# Mutating a nanobody against a JAB domain-containing protein

The surface covered by this nanobody centred on a helix of its target, a JAB domain-containing protein from Bacillota. The helix offered a hydrophobic patch of isoleucine and phenylalanine beside two lysines, with neighbouring strands and loops forming the rim.

Target sequence: MGCLLDMKKYVNEELDSKIYIENNVYKRLLMIQKERVKLETGGIIIGYYDEDCRNAIITECTNPPKDSIATRKCFLRGVKGLKSLLKKKWNEKNEYYLGEWHLHPGASPQPSITDIFQMKKIEHNPKFNCQEPILLIVGEKYNNFEISLILFKNNKQYFYIESEP

Starting nanobody: DVQLVESGGGLVQPGGSLRLSCAASGRDFSRLLMGWFRQAPGKEREFIGAIDGIRGGTYYALSEKGRFTISRDNSKNTLYLQMNSLRPEDTAVYYCAAIDESLTRVDEEDFYWGQGTLVTVSS

Predicted structure:
Amino acid sequence: MGCLLDMKKYVNEELDSKIYIENNVYKRLLMIQKERVKLETGGIIIGYYDEDCRNAIITECTNPPKDSIATRKCFLRGVKGLKSLLKKKWNEKNEYYLGEWHLHPGASPQPSITDIFQMKKIEHNPKFNCQEPILLIVGEKYNNFEISLILFKNNKQYFYIESEP
Amino acid sequence: DVQLVESGGGLVQPGGSLRLSCAASGRDFSRLLMGWFRQAPGKEREFIGAIDGIRGGTYYALSEKGRFTISRDNSKNTLYLQMNSLRPEDTAVYYCAAIDESLTRVDEEDFYWGQGTLVTVSS
Repeated sequence: MGCLLDMKKYVNEELDSKIYIENNVYKRLLMIQKERVKLETGGIIIGYYDEDCRNAIITECTNPPKDSIATRKCFLRGVKGLKSLLKKKWNEKNEYYLGEWHLHPGASPQPSITDIFQMKKIEHNPKFNCQEPILLIVGEKYNNFEISLILFKNNKQYFYIESEP
Repeated sequence: DVQLVESGGGLVQPGGSLRLSCAASGRDFSRLLMGWFRQAPGKEREFIGAIDGIRGGTYYALSEKGRFTISRDNSKNTLYLQMNSLRPEDTAVYYCAAIDESLTRVDEEDFYWGQGTLVTVSS
């Protein structure tokens, strides 16, 4: 294990916690926004929590499963291949499901009411075994790349704000 | 089928307050995720916030920063939007929306919408 990765740091003061995005993941999200596609796209977020279970490290934002459905305003994530991928990540790297990501083409990365509905379902569904799912939305502000990182916990949303390393 | 009727719109001066109501009928109100939207002339419809029927959680667009408060009264089947410190840029038609929380998945076609109520903020 010799790979040292730069990370983007996001903080939430109320929870006193951080979410990190590995630099290769961050650069990929930037390239997705710069392609200026018209349809939503997305997938799941994979990573791990640190030893104290306070800070999350995002190591992957997956491509959309092949059974996904995308429109200009909506991304319906499919499931094909996700179970085997997650089993592999756990066995090889002790990494696991952290949440969802998607693109708002040409629009603000603020969550829609549909996004909130979906994250509420994940938070309260024991099959996900994820009581604090993270939502990462790729969008733009004044034509500049921007993301929103939002943790859903106890029927509340917590926005994480970019911080200098 | 859910029917939504907004009321309480009108003319208000900058710095003032206004409370909008949305009466719901036709389905169990407590099972609806309810929300407020607005649309200013020439702009796309903008999400303000939502309130959970089952667990009572509230969710706001970050841009509203505490000026607006969403609440509900299940005994009256009514959703409320309290708007404080109003500004001319808050001028818009305000819409109530609902989604049946029993749905496994939802897209924009699953929304029930009211007809809207006009709020004008001007001196």

All structures and outcomes were computed, and none was measured in an experiment. Residues are numbered sequentially along each chain, not by an antibody scheme. Each mutant was made from and compared with the reference, the best design up to that point.

## D52Q

Asp52, in the nanobody's CDR2, lay against target Lys120 and formed a salt bridge with it. Mutation to glutamine was predicted to weaken binding greatly. The mutant could not be placed reliably on the target, plausibly because a neutral amide could not replace the charge pairing.

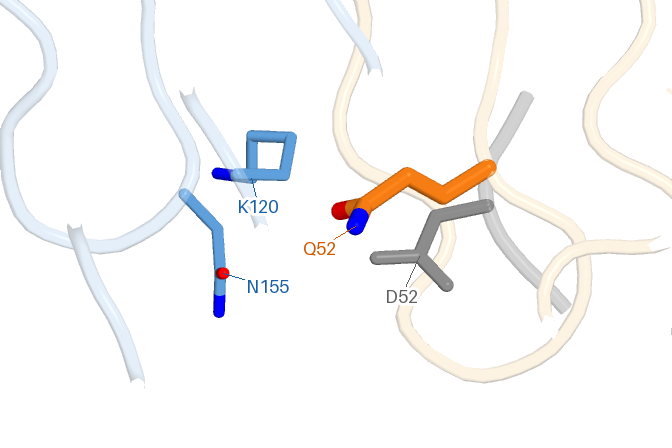
D52Q near target Lys120 and Asn155, with the old side chain gray, the new one orange and target residues blue. Here and below, any dashes link polar atoms that lie close in one sampled model; the description keeps to bonds found in a majority of the models.

## L103D

Leu103 in CDR3 hydrogen-bonded through its backbone to target Lys121. With aspartate there, predicted affinity was far lower. No dependable binding mode emerged, so the contacts offered no explanation, although an added charge may have disturbed this already acidic loop.

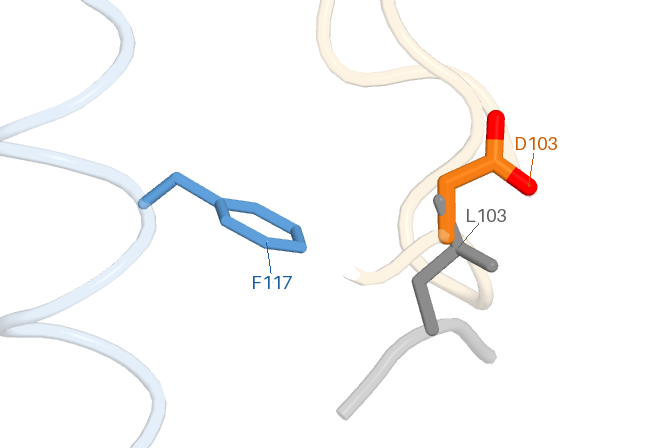
L103D beside target Phe117.

## D100N

Asp100 in CDR3 only grazed target Phe117. Changing it to asparagine left predicted affinity about the same, and the reference was retained. Asn100 made the same faint contact, suggesting that this charge mattered little.

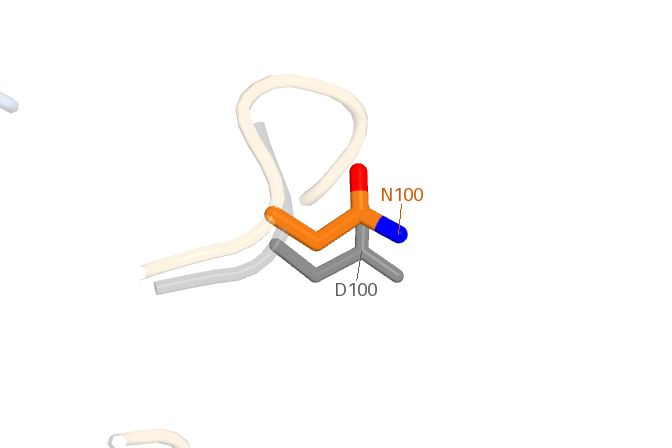
D100N, with no target residue near enough to be drawn.

## L103P

Proline replaced nanobody Leu103, whose link to the target was the backbone hydrogen bond to Lys121. Predicted affinity decreased sharply, and the complex had no trustworthy arrangement. Proline restricts backbone geometry and may have prevented the loop from taking its bound shape.

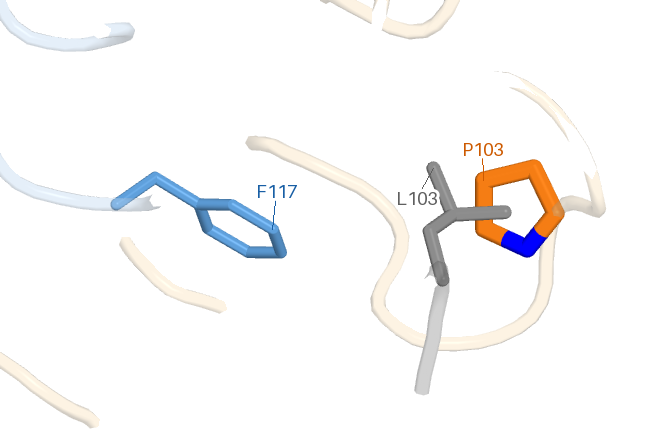
L103P laid onto the reference's pose, near target Phe117.

## R55Y

Arg55 in CDR2 rested against target His124 and Asn155. Tyrosine in its place was predicted to strengthen binding greatly, and this mutant became the reference. Tyr55 touched the same two residues, so new partners did not account for the gain. A flat, relatively rigid ring may have fitted better, and removing a positive charge near target Lys120 may also have helped.

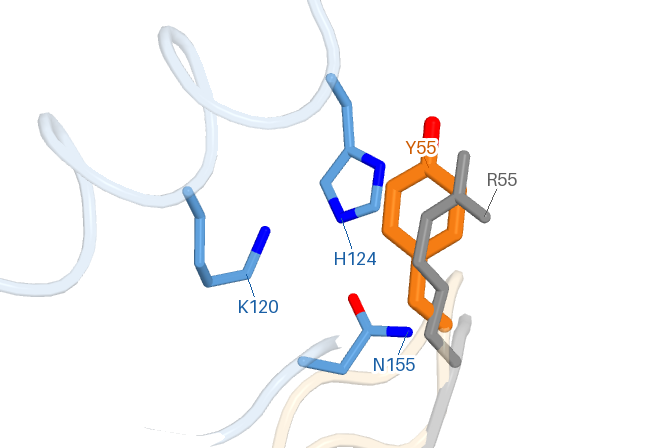
R55Y among target Lys120, His124 and Asn155.

## D107T

Asp107 in CDR3 had no lasting contact with the target. Predicted affinity increased when it became threonine, and D107T was carried forward with R55Y. Thr107 brushed target Leu76, while nanobody Phe111 gained contact with target Thr114. With so little direct contact, the benefit may have come from how the loop settled.

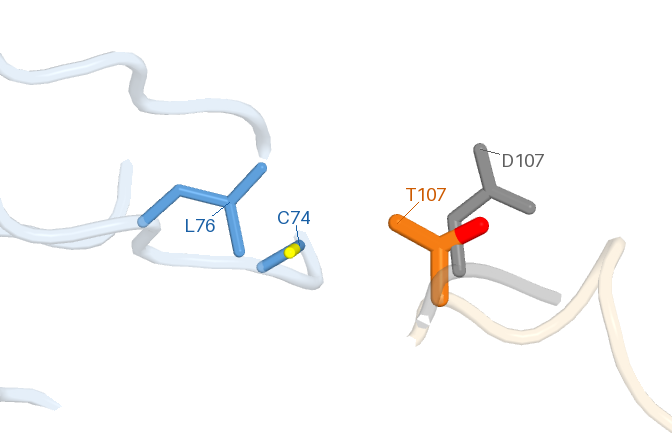
D107T near target Cys74 and Leu76.

## Y59I

Tyr59 in CDR2 spanned target Ile116, Lys120, Phe152, Asn155, Lys156 and Gln157. The isoleucine mutant was far inferior by the score, and its position on the target was uncertain. A shorter, branched side chain probably could not bridge helix and strands as the ring had.

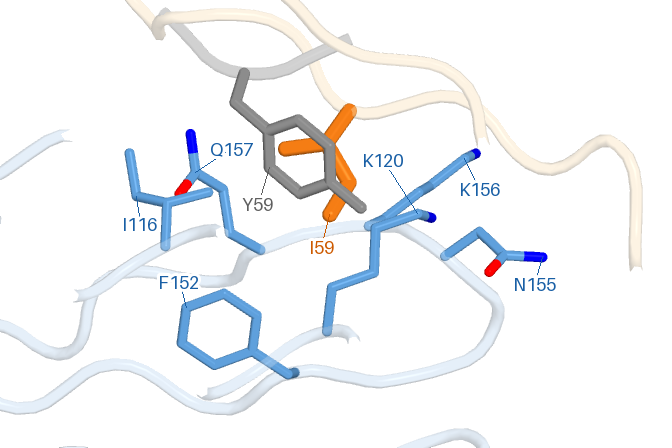
Y59I with target Ile116, Lys120, Phe152 and Asn155 to Gln157.

## V106Y

Val106 in CDR3 sat against target Thr114 and Phe117. Enlarging it to tyrosine was predicted to diminish binding. Tyr106 kept both contacts and added a hydrogen bond to the backbone of target Gln118. However, nanobody Ile99 lost target Ile113, and nanobody Arg105 lost target Leu76 and Arg77. The bulky ring apparently displaced its neighbours, costing more than the new bond returned.

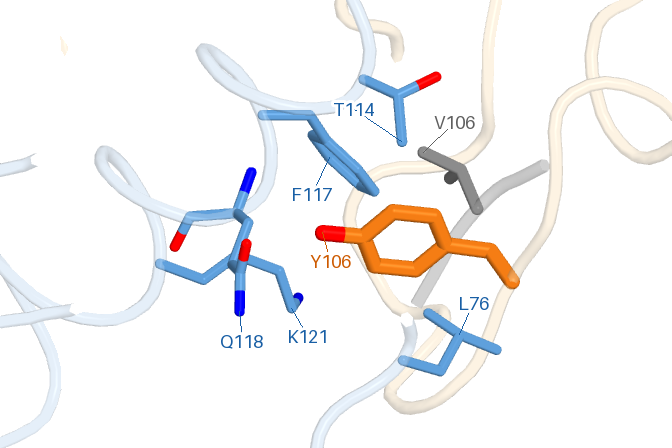
V106Y with target Leu76, Thr114, Phe117, Gln118 and Lys121.

## L33F

Leu33 in CDR1 touched Ile113 and Phe117 on the target helix. Phenylalanine was predicted to boost binding, and L33F joined R55Y and D107T in the reference. Phe33 kept both partners and reached target Lys120, probably covering the hydrophobic patch more fully. Elsewhere, nanobody Tyr55 traded its packing against target Asn155 for a backbone hydrogen bond, and nanobody Ile99 lost contact with Ile113.

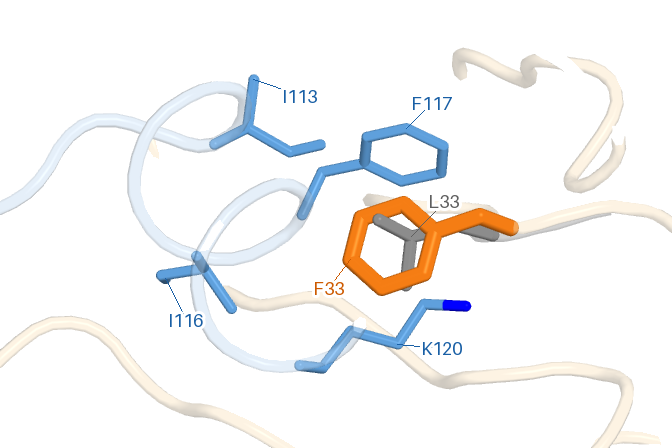
L33F with target Ile113, Ile116, Phe117 and Lys120.

## E108D

Glu108 in CDR3 made glancing contact with target Lys73 and Thr114. Shortening it to aspartate made little difference to predicted affinity, and the mutation was not kept. Asp108 hydrogen-bonded to Thr114 and nanobody Leu62 met target Gln110, but nanobody Arg105 lost its bond to the backbone of target Arg77. These changes may have cancelled out.

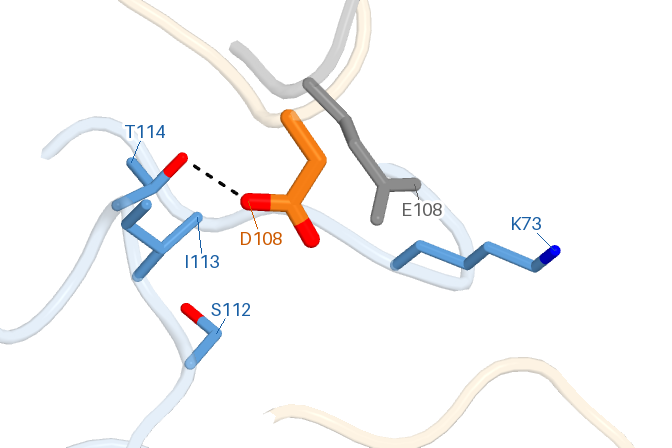
E108D near target Lys73, Ser112, Ile113 and Thr114.

## T107A

In this reference, nanobody Thr107 only skimmed target Cys74 and Thr114. The alanine mutant was about level by the score, so threonine stayed. Ala107 retained a faint contact with Thr114. The earlier gain from D107T therefore probably owed more to removing aspartate than to adding threonine's hydroxyl.

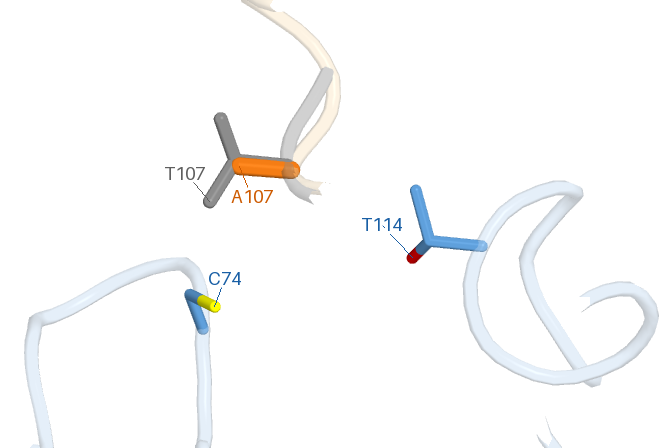
T107A beside target Cys74 and Thr114.

## D52E

Nanobody Asp52, the salt-bridge partner of target Lys120, was lengthened to glutamate. Predicted affinity was lower. Glu52 kept the bridge and hydrogen-bonded to target His124, and nanobody Tyr59 gained bonds to target Lys120 and Asn155. Yet Lys120 lost its contact with nanobody Phe33 and its salt bridge with nanobody Glu101, while nanobody Tyr55 lost its bond to Asn155. The extra methylene seemed to rearrange a network better suited to aspartate.

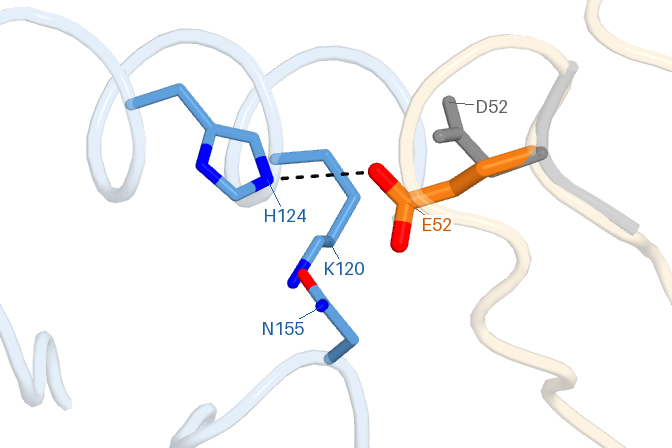
D52E with target Lys120, His124 and Asn155.

## Y59K

Nanobody Tyr59 now lay against target Ile116, Phe152, Asn155, Lys156 and Gln157. Substituting lysine was predicted to weaken binding severely. No reliable complex was obtained, perhaps because a flexible, charged chain replaced the ring's broad surface close to the positive target Lys120.

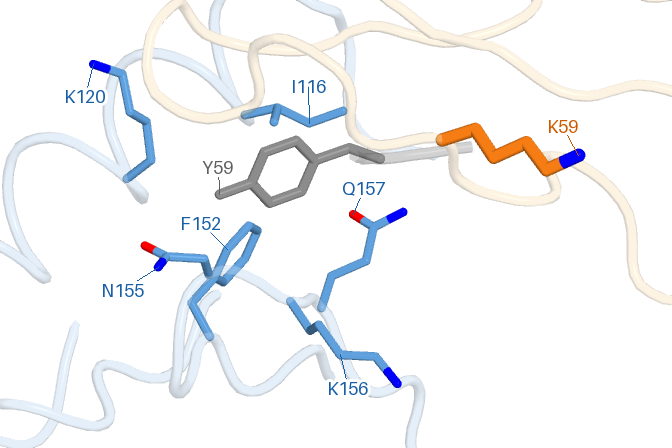
Y59K laid onto the reference's pose, with target Ile116, Lys120, Phe152 and Asn155 to Gln157.

## Y59T

The same tyrosine, reaching from the target's helix to its strands, was changed to threonine. Predicted affinity decreased steeply. Thr59 touched only target Ile116 and Gln157, hydrogen-bonding to the latter. Nanobody Tyr60 lost its backbone bond to Gln157, and nanobody Glu101 its salt bridge with target Lys120. The new polar bonds apparently could not make up for these losses and the missing ring.

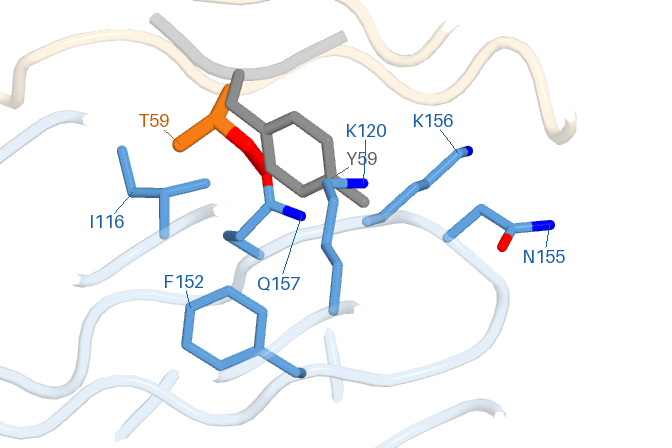
Y59T among target Ile116, Lys120, Phe152 and Asn155 to Gln157.

## R105Y

Arg105 in CDR3 leaned on target Leu76 and hydrogen-bonded to the backbone of target Arg77. With tyrosine, predicted affinity was essentially unchanged, and the reference stood. Tyr105 kept the Leu76 contact without the bond, and nanobody Leu62 gained target Gln110. The bond at this rim thus appeared dispensable.

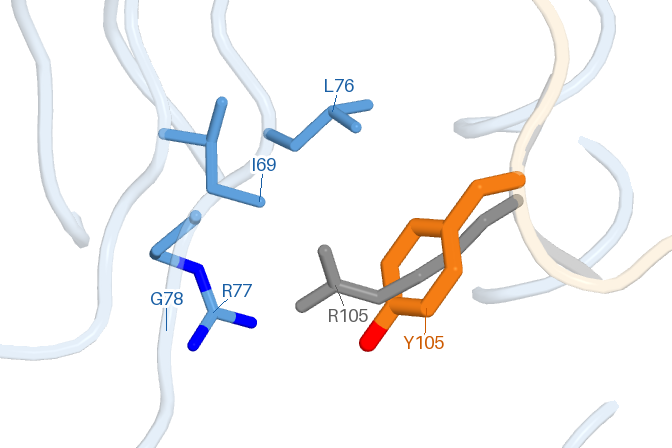
R105Y near target Ile69, Leu76, Arg77 and Gly78.

## L103G

Glycine removed the side chain of nanobody Leu103, whose backbone bonded to target Lys121. The mutant was comparable by the score and was not adopted. The bond survived, and nanobody Phe33, Leu62 and Thr107 gained contacts with target Ile116, Gln110 and Cys74, respectively. The penalties for aspartate and proline therefore probably reflected what they introduced, rather than the loss of leucine.

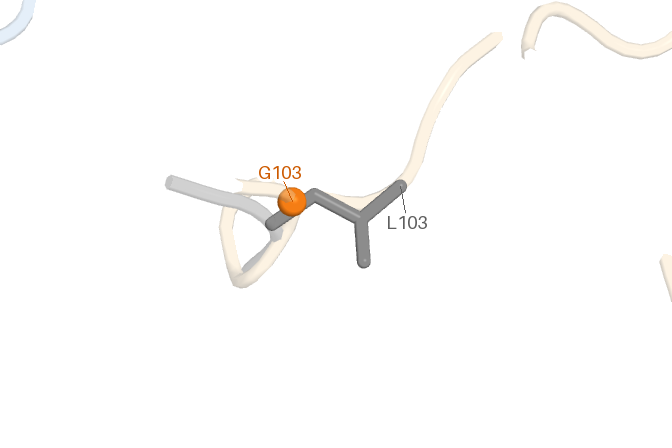
L103G, with no target residue close enough to be shown.

## Y59H

Histidine replaced nanobody Tyr59, which contacted target Ile116, Phe152 and Asn155 to Gln157. Predicted affinity was much lower. His59 touched target Ile116, Lys120 and Gln157 but missed Phe152, Asn155 and Lys156. Nanobody Phe33 shifted from Lys120 to Ile116, Thr107 gained target Cys74, and nanobody Glu101 lost its salt bridge with Lys120. Aromaticity alone seemed insufficient without tyrosine's reach.

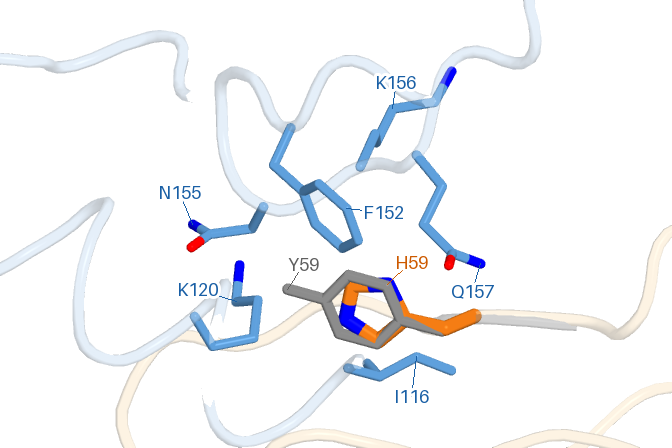
Y59H beside target Ile116, Lys120, Phe152 and Asn155 to Gln157.

## L33F/R55Y/D107T

The best design of the series carried L33F/R55Y/D107T. Its predicted affinity was far higher than that of the starting nanobody, and its interface was modelled with confidence.

Final sequence: DVQLVESGGGLVQPGGSLRLSCAASGRDFSRLFMGWFRQAPGKEREFIGAIDGIYGGTYYALSEKGRFTISRDNSKNTLYLQMNSLRPEDTAVYYCAAIDESLTRVTEEDFYWGQGTLVTVSS

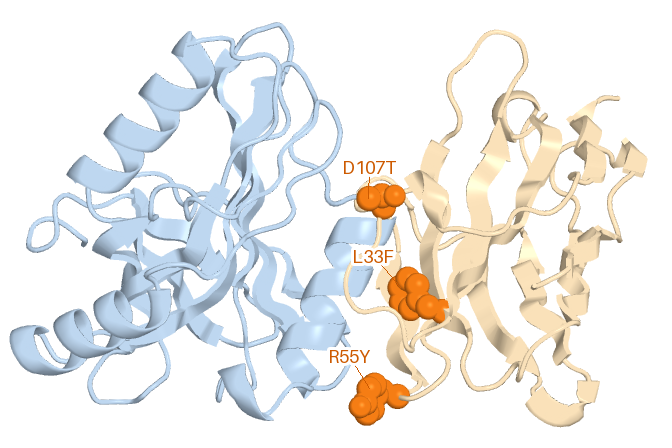
The whole final complex, with the target pale blue, the nanobody pale orange and the side chains that differ from the start as orange spheres.

## What the predictions favored

The predictions favored hydrophobic cover for target Ile113, Ile116 and Phe117, supplied by nanobody Phe33, Ala50, Ile99, Val106 and Phe111 together with framework Phe37 and Phe47. Nanobody Tyr59 linked the helix to the strands and tolerated none of the replacements tried. Target Lys120 was best served by the short acid Asp52 alongside Glu101, and tyrosine was preferred to arginine at nanobody position 55, against target His124.

In CDR3, the predictions favored a small, neutral residue at 107 and tolerated the changes tried at 100, 105 and 108. They argued against aspartate or proline at 103, tyrosine's bulk at 106, and a longer or neutral side chain at 52. Added hydrogen bonds brought no predicted benefit in mutants that gave up the surrounding packing or a salt bridge to Lys120.